# Fitting a nanobody to a lysine-rich ribonuclease surface

Lysine and arginine pose a double problem for a binder: their tips carry positive charge, while their long stems are greasy. This site, on a ribonuclease from the Parcubacteria group, mixes many such residues with aromatic side chains and exposed backbone.

Target sequence, possibly one domain of the protein: MARYIIGVDEVGRGPLAGPVTVGAVVAKGRLNFLRGIKDSKKLSARQREEWTQKIKTYNLKHKTFSFSLASVGPALIDKIGVSAAARLAVGRCLAKLNKKGFRCRAASRKILLDGSLYAPRTYVNQQTIIKGDEKIPLIAAASIFAKIWRDKKMVRLHEQFPKYRFDLHKGYGTKLHCKLVKKHGLCDIHRRSFCGRLV

Starting nanobody (VHH): QVQLQESGGGLVQAGGSLRLSCAASGSILSIEYTGWYRQAPGKQRELLASIYDDGTTTYADSVKDRFTISRDNAKNTVYLQINSLKPEDTAVYYCNSDILTRGGFIEEYWGQGTQVTVSS

This is the structural model for those sequences.
């Protein structure tokens, strides 16, 4: 009997601006289809899109995968810290999957989370895996979906705040981003708690 | 079959107000993002306001004091209240949403647009 496994990862912990984003991917059956998948940081943008299209196409026929995403923005990150914000987003992702009927709290639903992430304690069958995005294909898949969606949000935020080039650095503290913050100050989507040494 | 439909546009006198609606229909679990854009003839499309899955809102500086984005998740509808309208606000207004469907994927959708015309 195939059991559902849920892979969870976050992206966007380190940026100076924009949200932290968590992806959760549920799968049933064998995961051999994901052979060769790497975490989002090791893939080009084109490779990430190719993987998402492969997964979507496979799922049209086989109904093997489902996923959810959730973000927490800079204001709440400043209030509670990025680690707590990421864990809040984990809970939101799992709630969305429960609305689809996956019953993620059941003991038969193994939840594998990357790094330091935890789900709420009501999810009785969860395991946090150090470097899980390198070890567990489903966690790597979660990172890819999360990265694509977060990057899309950052491109949209560039349209609203064009002085900062969020389209290039996606909010990360690159030399360009830091130079632009020193020149223009912070905008509404900067994580003020992360930017103290720049102002 | 998810579709976005804008409504609430029309002809209005300068200084007036309109409430634009972006209603999503079809097999929807949640709306994860909505942005309102406008495009005047001969100009590039401009992002005016966004509302994100966590309820965060952002606004372009040109409209920050006059426009308000909000949502009603029960109705799958996002609103743009546009106040103190000026002739330069004349444009087609579009909504753009990322929607989690019952098929399990988040996909991007655009509405067809609603015309706002502000007479002097």
């Amino acid at each position: 009997m195939a059991r559902y496994i849920i892979g969870v990862d976050e992206v966007g912990r380190g940026p100076l601006a924009g949200p932290v984003t968590v992806g959760a991917v549920v799968a049933k059956g064998r995961l051999n289809f994901l052979r060769g998948i790497k975490d989002s940081k090791k893939l080009s943008a084109r490779q990430r899109e190719e993987w998402t299209q492969k997964i979507k196409t496979y799922n049209l026929k086989h109904k093997t995968f489902s996923f959810s995403l959730a973000s927490v923005g800079p204001a709440l990150i400043d209030k509670i810290g990025v680690s707590a914000a990421a864990r809040l987003a984990v809970g939101r992702c799992l709630a969305k999957l429960n609305k689809k009927g996956f019953r993620c709290r059941a003991a038969s639903r193994k939840i594998l989370l990357d790094g330091s992430l935890y789900a709420p304690r009501t999810y009785v069958n969860q395991q946090t895996i150090i470097k899980g995005d390198e070890k567990i294909p489903l966690i790597a898949a979660a990172s890819i979906f999360a990265k694509i969606w977060r990057d899309k949000k950052m491109v949209r935020l560039h349209e609203q705040f064009p002085k900062y080039r969020f389209d290039l650095h996606k909010g990360y503290g690159t030399k360009l981003h830091c130079k632009l913050v020193k020149k223009h100050g912070l905008c509404d989507i900067h994580r003020r708690s992360f930017c103290g040494r720049l102002v | 079959q998810v579709q976005l439909q804008e409504s609430g546009g029309g002809l209005v006198q300068a200084g007036g107000s309109l409430r634009l609606s972006c209603a999503a229909s079809g097999s929807i679990l949640s709306i994860e993002y909505t942005g309102w854009y406008r495009q005047a003839p001969g100009k590039q499309r401009e992002l005016l306001a966004s509302i994100y899955d966590d309820g965060t809102t952002t606004y372009a500086d040109s409209v920050k004091d006059r426009f308000t984005i909000s949502r009603d998740n029960a109705k799958n509808t996002v609103y743009l209240q546009i106040n103190s309208l000026k002739p330069e606000d004349t444009a087609v207004y579009y909504c753009n949403s990322d929607i989690l469907t019952r098929g399990g994927f988040i996909e991007e959708y655009w509405g067809q647009g609603t015309q706002v015309t502000v007479s002097s």

All structures and binding effects here are computed, not measured. Numbering is sequential along each chain and follows no antibody scheme. Every replacement is in the binder, whose three binding loops are CDR1, CDR2 and CDR3.

## L29→F/Y33→W/D53→Y/D54→N

Does this mutant retain, exceed or fall short of the starting design's binding?

Prediction: It falls far short. Originally, CDR1's L29 and Y33 rest on target K100 and R156. CDR2's D53 and D54 hydrogen-bond to the target backbone at S71 and G73, and D53 pairs with target K153. The mutant cannot be placed reliably. Removing two acids from beside a basic surface may hurt, but no replacement is isolated.

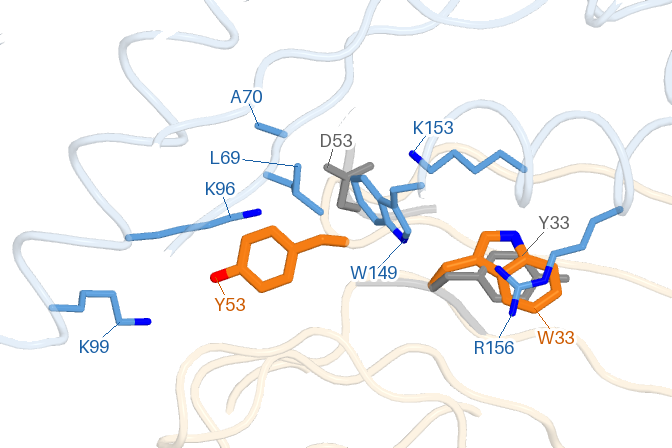
D53→Y and Y33→W are overlaid on the earlier pose near target K96, K153 and R156, with old side chains gray, new ones orange and target residues blue. These views use one predicted model apiece and draw its polar contacts as dashes; some don't hold up in repeat predictions, and the text doesn't count them.

## Y33→R/Y52→L/I106→G

Would this mutant bind better or worse than the starting design?

Prediction: Worse. No dependable pose emerges, so only the old contacts offer clues. Arginine at 33 could repel target R156, and CDR2 loses the ring that lies against target K153 and L157. In CDR3, glycine removes the side chain covering target F67, L69 and W149. The starting design stays.

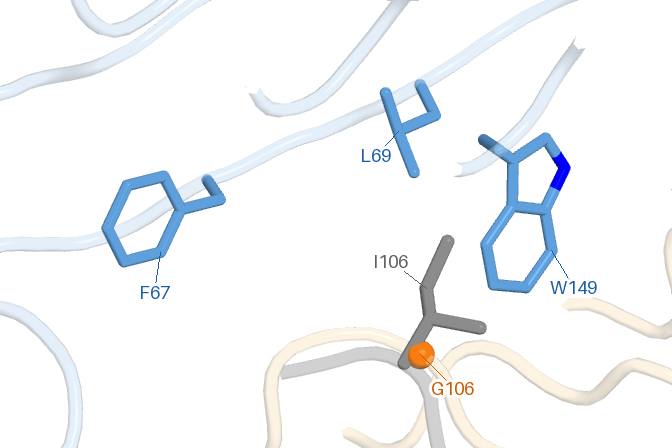
I106→G is shown with target F67, L69 and W149.

## E32→D/Y52→F/T58→S/R102→G

Is this combination likely to strengthen binding?

Prediction: Yes, greatly. The pose shifts, and CDR1's shorter acid trades target K96 and W149 for a salt bridge to K153 and contact with L69. Binder F52 keeps target K153 and L157 and adds R156 and Q160, while S58 in CDR2 loses its predecessor's hydrogen bonds to Q160.

CDR3's R102 has no steady partner beforehand, so removing its charge may ease repulsion, although the credit cannot be divided. All four replacements carry forward.

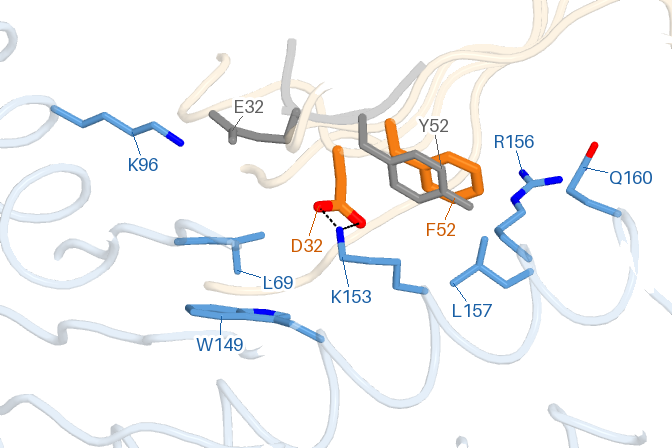
Y52→F and E32→D appear with target L69, K96, K153, R156 and L157.

## F105→Q

What does this replacement do to binding strength?

Prediction: It increases. In the best design so far, this CDR3 phenylalanine lies against target T52, Q53 and K56, whereas glutamine touches only K56. All three are polar, so an amide may suit them better than a hydrophobic ring, though no new bond explains the gain. Q105 is kept.

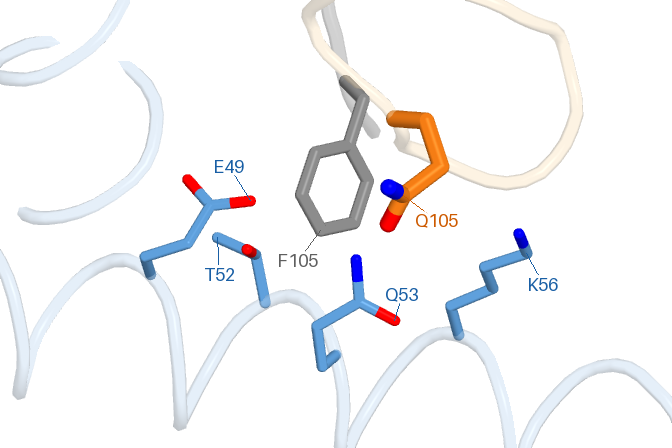
F105→Q is drawn beside target E49, T52, Q53 and K56.

## Y33→W/G102→S/I106→V

What would you expect from these replacements together?

Prediction: Stronger binding, probably. In a shifted pose, the broader W33 ring spans target K153 as well as R156, plausibly because aromatic faces suit cationic side chains. Binder S102 gains a backbone hydrogen bond with target K100, and V106 exchanges target I148 for F145 while keeping W149. Binder L29 moves from target F67 to K99, although D53 loses its salt bridge to target K153. The three replacements carry forward as a group.

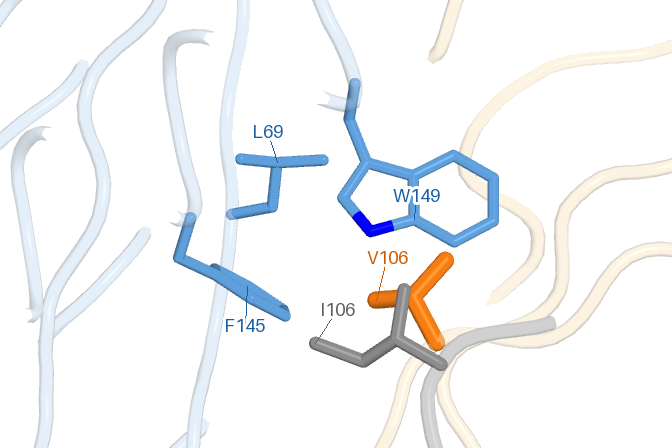
I106→V is shown near target L69, F145 and W149, with the old binder overlaid on the new pose.

## D32→E/W33→Y/S102→L/V106→L

In which direction, if any, does binding move?

Prediction: Sharply downward. The pose shifts, binder positions 32 and 33 both lose target K153, and L102 lacks the backbone hydrogen bond to target K100. L106 keeps target W149 but leaves F145. Undoing several recently gained contacts probably explains the decline, and the mutant is dropped.

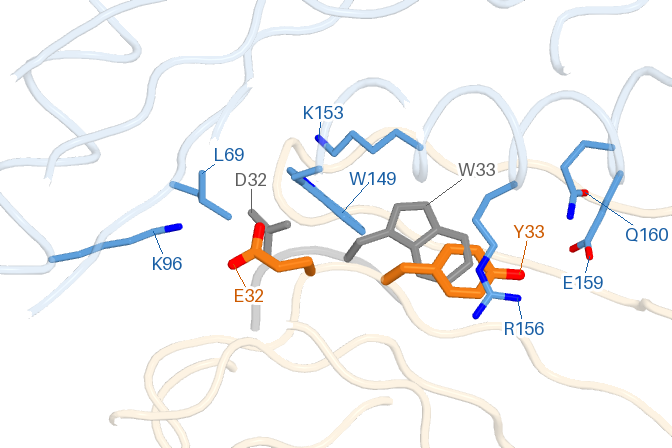
D32→E and W33→Y appear with target L69, W149, K153 and R156.

## F52→L/Y59→R/N96→H/E107→K

Does this mutant match, exceed or trail the best design so far?

Prediction: It roughly matches it. Binder L52 keeps target K153 and swaps L157 for P19 and S71. Binder positions 59 and 96 stay at the fringe of the interface. Reversing the charge at CDR3's 107 breaks a salt bridge with target K56, but new packing, including V106 against target L69, may compensate. None is kept.

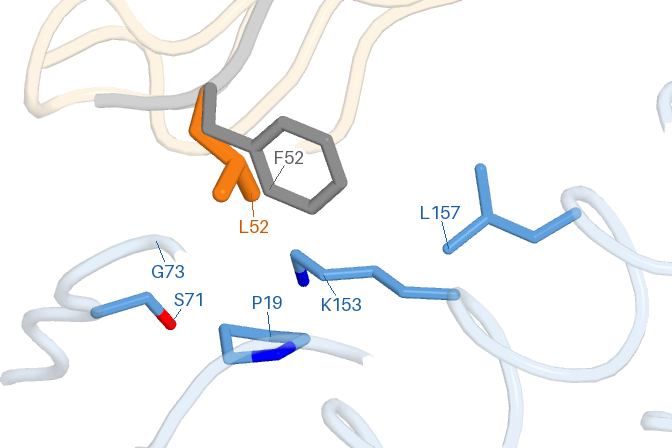
F52→L is drawn among target P19, S71, K153 and L157.

## Y59→W

Is this replacement likely to strengthen binding?

Prediction: No, it probably weakens it severely. CDR2's Y59 only grazes target Q160 and F161, and the mutant has no trustworthy pose, so the contacts do not explain the loss. The larger ring might disturb the neighboring binder S58, which by now hydrogen-bonds to target Q160. Tyrosine stays.

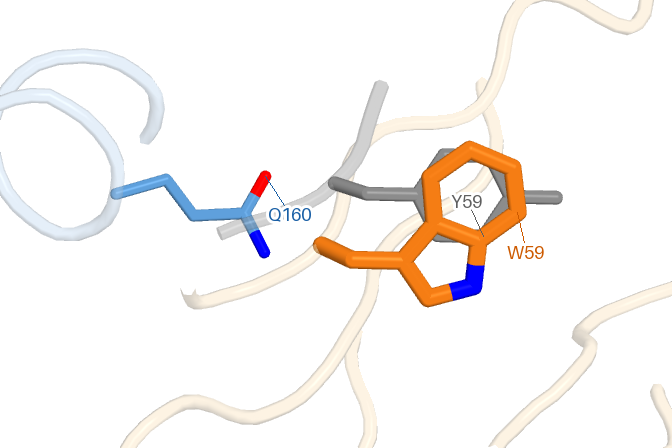
Y59→W is shown beside target Q160.

## L29→R/F52→V/Y59→G

How do these replacements affect binding strength?

Prediction: It decreases greatly. The mutant's placement is uncertain, so any cause is inferred. Arginine brings positive charge to where L29 meets target K99 and K100, valine may be too short to cover target K153 and L157, and glycine may loosen CDR2. The mutant is set aside.

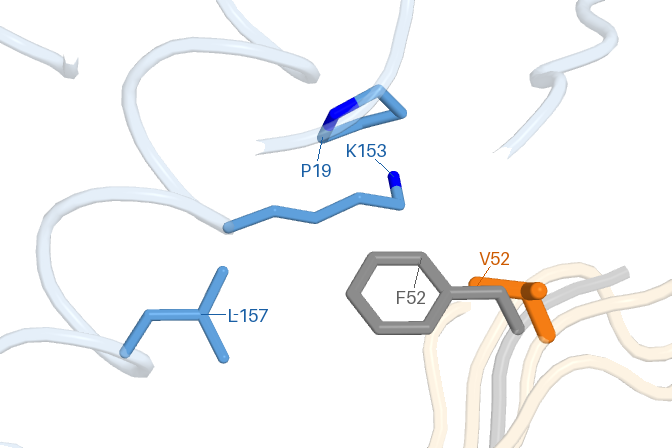
F52→V is overlaid on the earlier pose near target P19, K153 and L157.

## L29→V

What would you expect from valine here?

Prediction: Roughly unchanged binding. Valine preserves CDR1's backbone hydrogen bond with target K99 and its packing on K99 and K100, and it also reaches target K96. The lysine stems seem to accept a smaller hydrophobic partner without rewarding the added contact. Leucine stays.

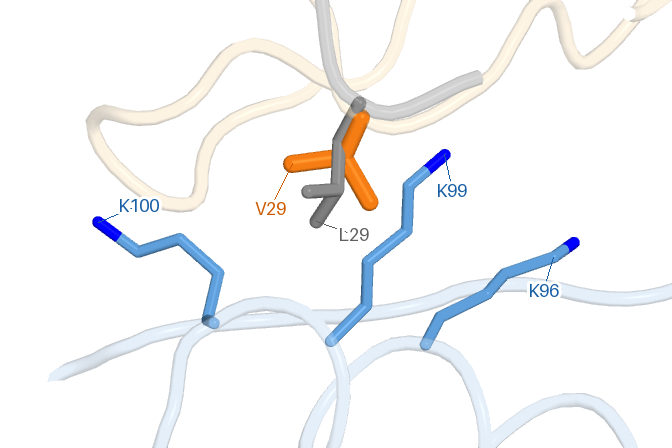
L29→V appears with target K96, K99 and K100.

## L29→I

Would this mutant bind better or worse than the best design so far?

Prediction: Neither; about the same. Isoleucine lies against target K96, K99 and K100 without the backbone hydrogen bond. Binder D32 switches its salt bridge from target K153 to K96, and S102 loses its bond to target K100. These exchanges apparently balance, and leucine is retained.

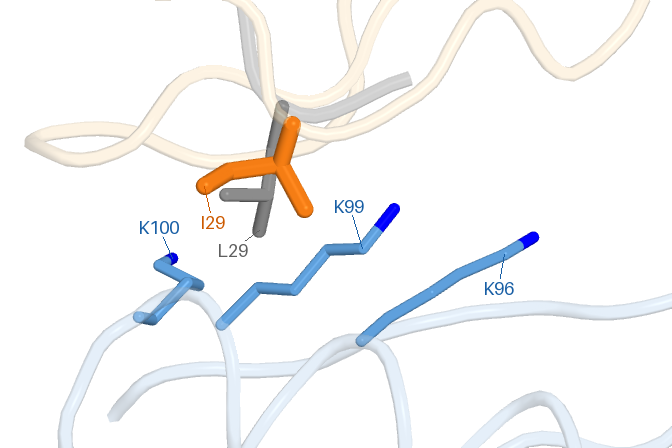
L29→I is drawn against target K96, K99 and K100.

## L100→H

Which way, if either, does binding change?

Prediction: No clear change. Like leucine, this CDR3 histidine contacts target S68 and K96. It also touches target L69 and hydrogen-bonds to its backbone. The bond may merely repay the cost of taking a polar ring out of water. Histidine is not carried forward.

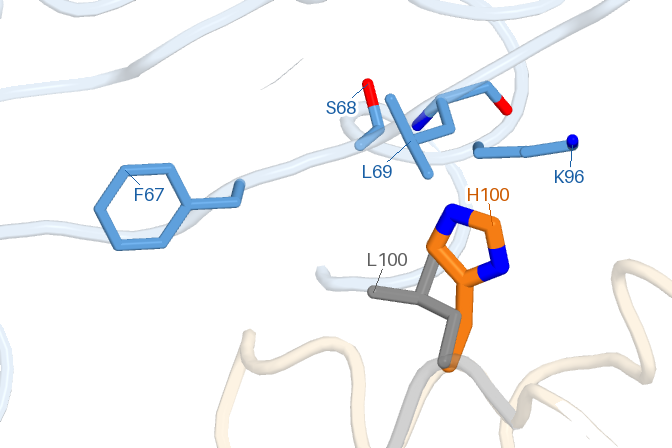
L100→H is shown with target F67, S68, L69 and K96.

## L29→V/S58→G/Y59→F

Does this mutant retain, exceed or fall short of the binding of the best design so far?

Prediction: It falls far short. G58 keeps the backbone hydrogen bond with target Q160 but loses serine's other bond to it and the contact with target F161. Binder F59 remains peripheral, and V29 touches only target K96. Since L29→V alone is predicted to be neutral, suspicion falls on the CDR2 pair or on the combination. None is kept.

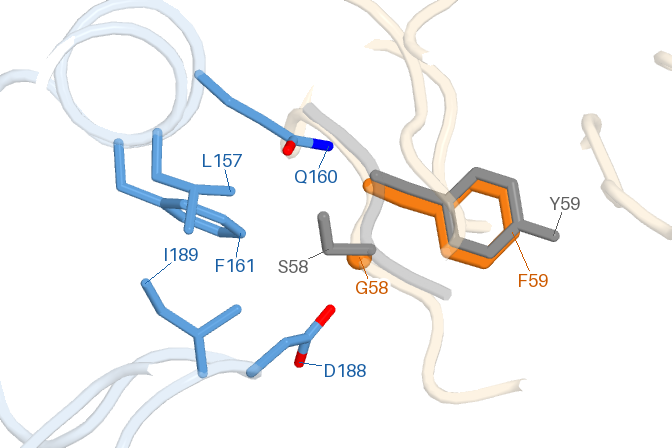
S58→G and Y59→F appear near target Q160, F161 and D188.

## L29→E/D54→L/G103→A/E108→V

Would this mutant hold the target more or less tightly than the best design so far?

Prediction: Much less tightly. E29 gains a salt bridge to target K100 but leaves K99. L54 gives up the hydrogen bond to target G73's backbone and rests on V72, L88 and R92. In CDR3, A103 makes little contact, and V108 forfeits salt bridges to target K152 and R156. Losing two well-placed acids may outweigh adding one, and the mutant is discarded.

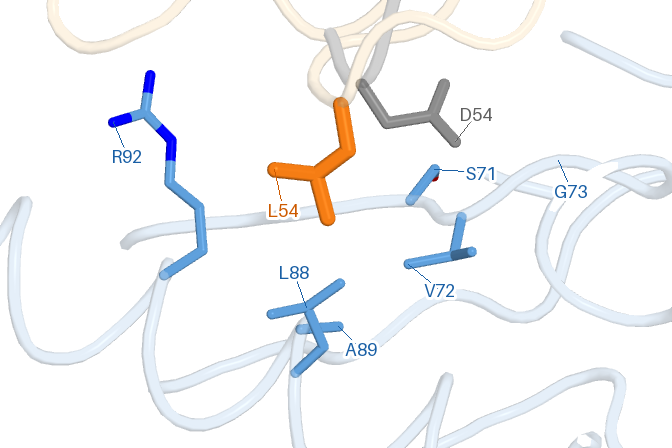
D54→L is drawn among target S71, V72, G73, L88 and R92.

## D98→N

Is this replacement likely to strengthen binding?

Prediction: No, it probably weakens it greatly. CDR3's D98 rests on target W149 and forms salt bridges with K153 and R156. Asparagine manages only a hydrogen bond to R156, and the pose shifts, separating binder L29 from target K99. The two side chains are nearly the same size, which points to charge as the cause. Aspartate stays.

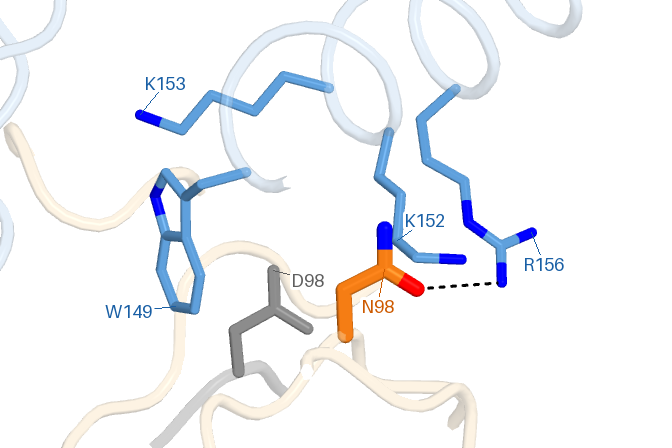
D98→N is shown with target W149, K152, K153 and R156.

## What this target wants from a binder

The best design overall carries E32→D/Y33→W/Y52→F/T58→S/R102→S/F105→Q/I106→V. It is predicted to bind far more strongly than the start, through a confidently modelled interface.

Final sequence: QVQLQESGGGLVQAGGSLRLSCAASGSILSIDWTGWYRQAPGKQRELLASIFDDGTTSYADSVKDRFTISRDNAKNTVYLQINSLKPEDTAVYYCNSDILTSGGQVEEYWGQGTQVTVSS

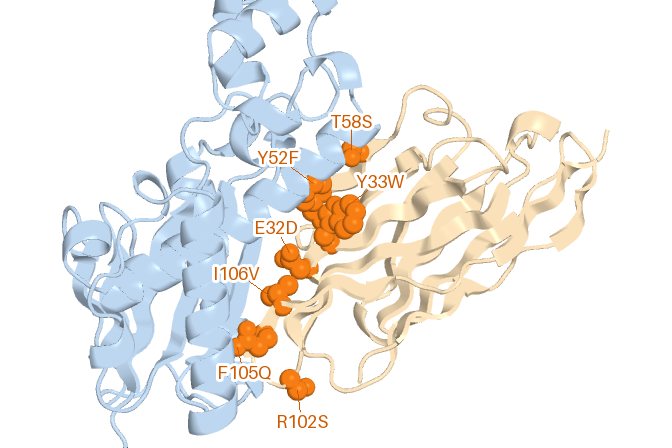
The whole final complex shows the target in pale blue and the binder in pale orange, with side chains that differ from the start as orange spheres.

The predictions favor acids facing the target's basic helix at K152, K153 and R156. Binder D98 has the clearest support, with D32 and E108 contacting the same cluster. Aromatic W33 and F52 pack along that helix, though leucine at 52 is tolerated in one combination.

Around this center, the modelled interface uses hydrogen bonds from binder D53, D54 and G104 to the target backbone, and from S58 to target Q160. The predictions favor an aliphatic residue at binder position 29, where leucine, valine and isoleucine are about equal, and polar glutamine over phenylalanine at 105. Small S102 and compact, hydrophobic V106 are favored as part of a group.

Above all, the predictions argue against neutralizing binder D98 or placing tryptophan at 59. More tentatively, because these replacements come only in combinations, they discourage removing the acids at 53, 54 and 108, putting glycine at 58, 59 or 106, and pointing arginine from 29 or 33 at an already positive surface.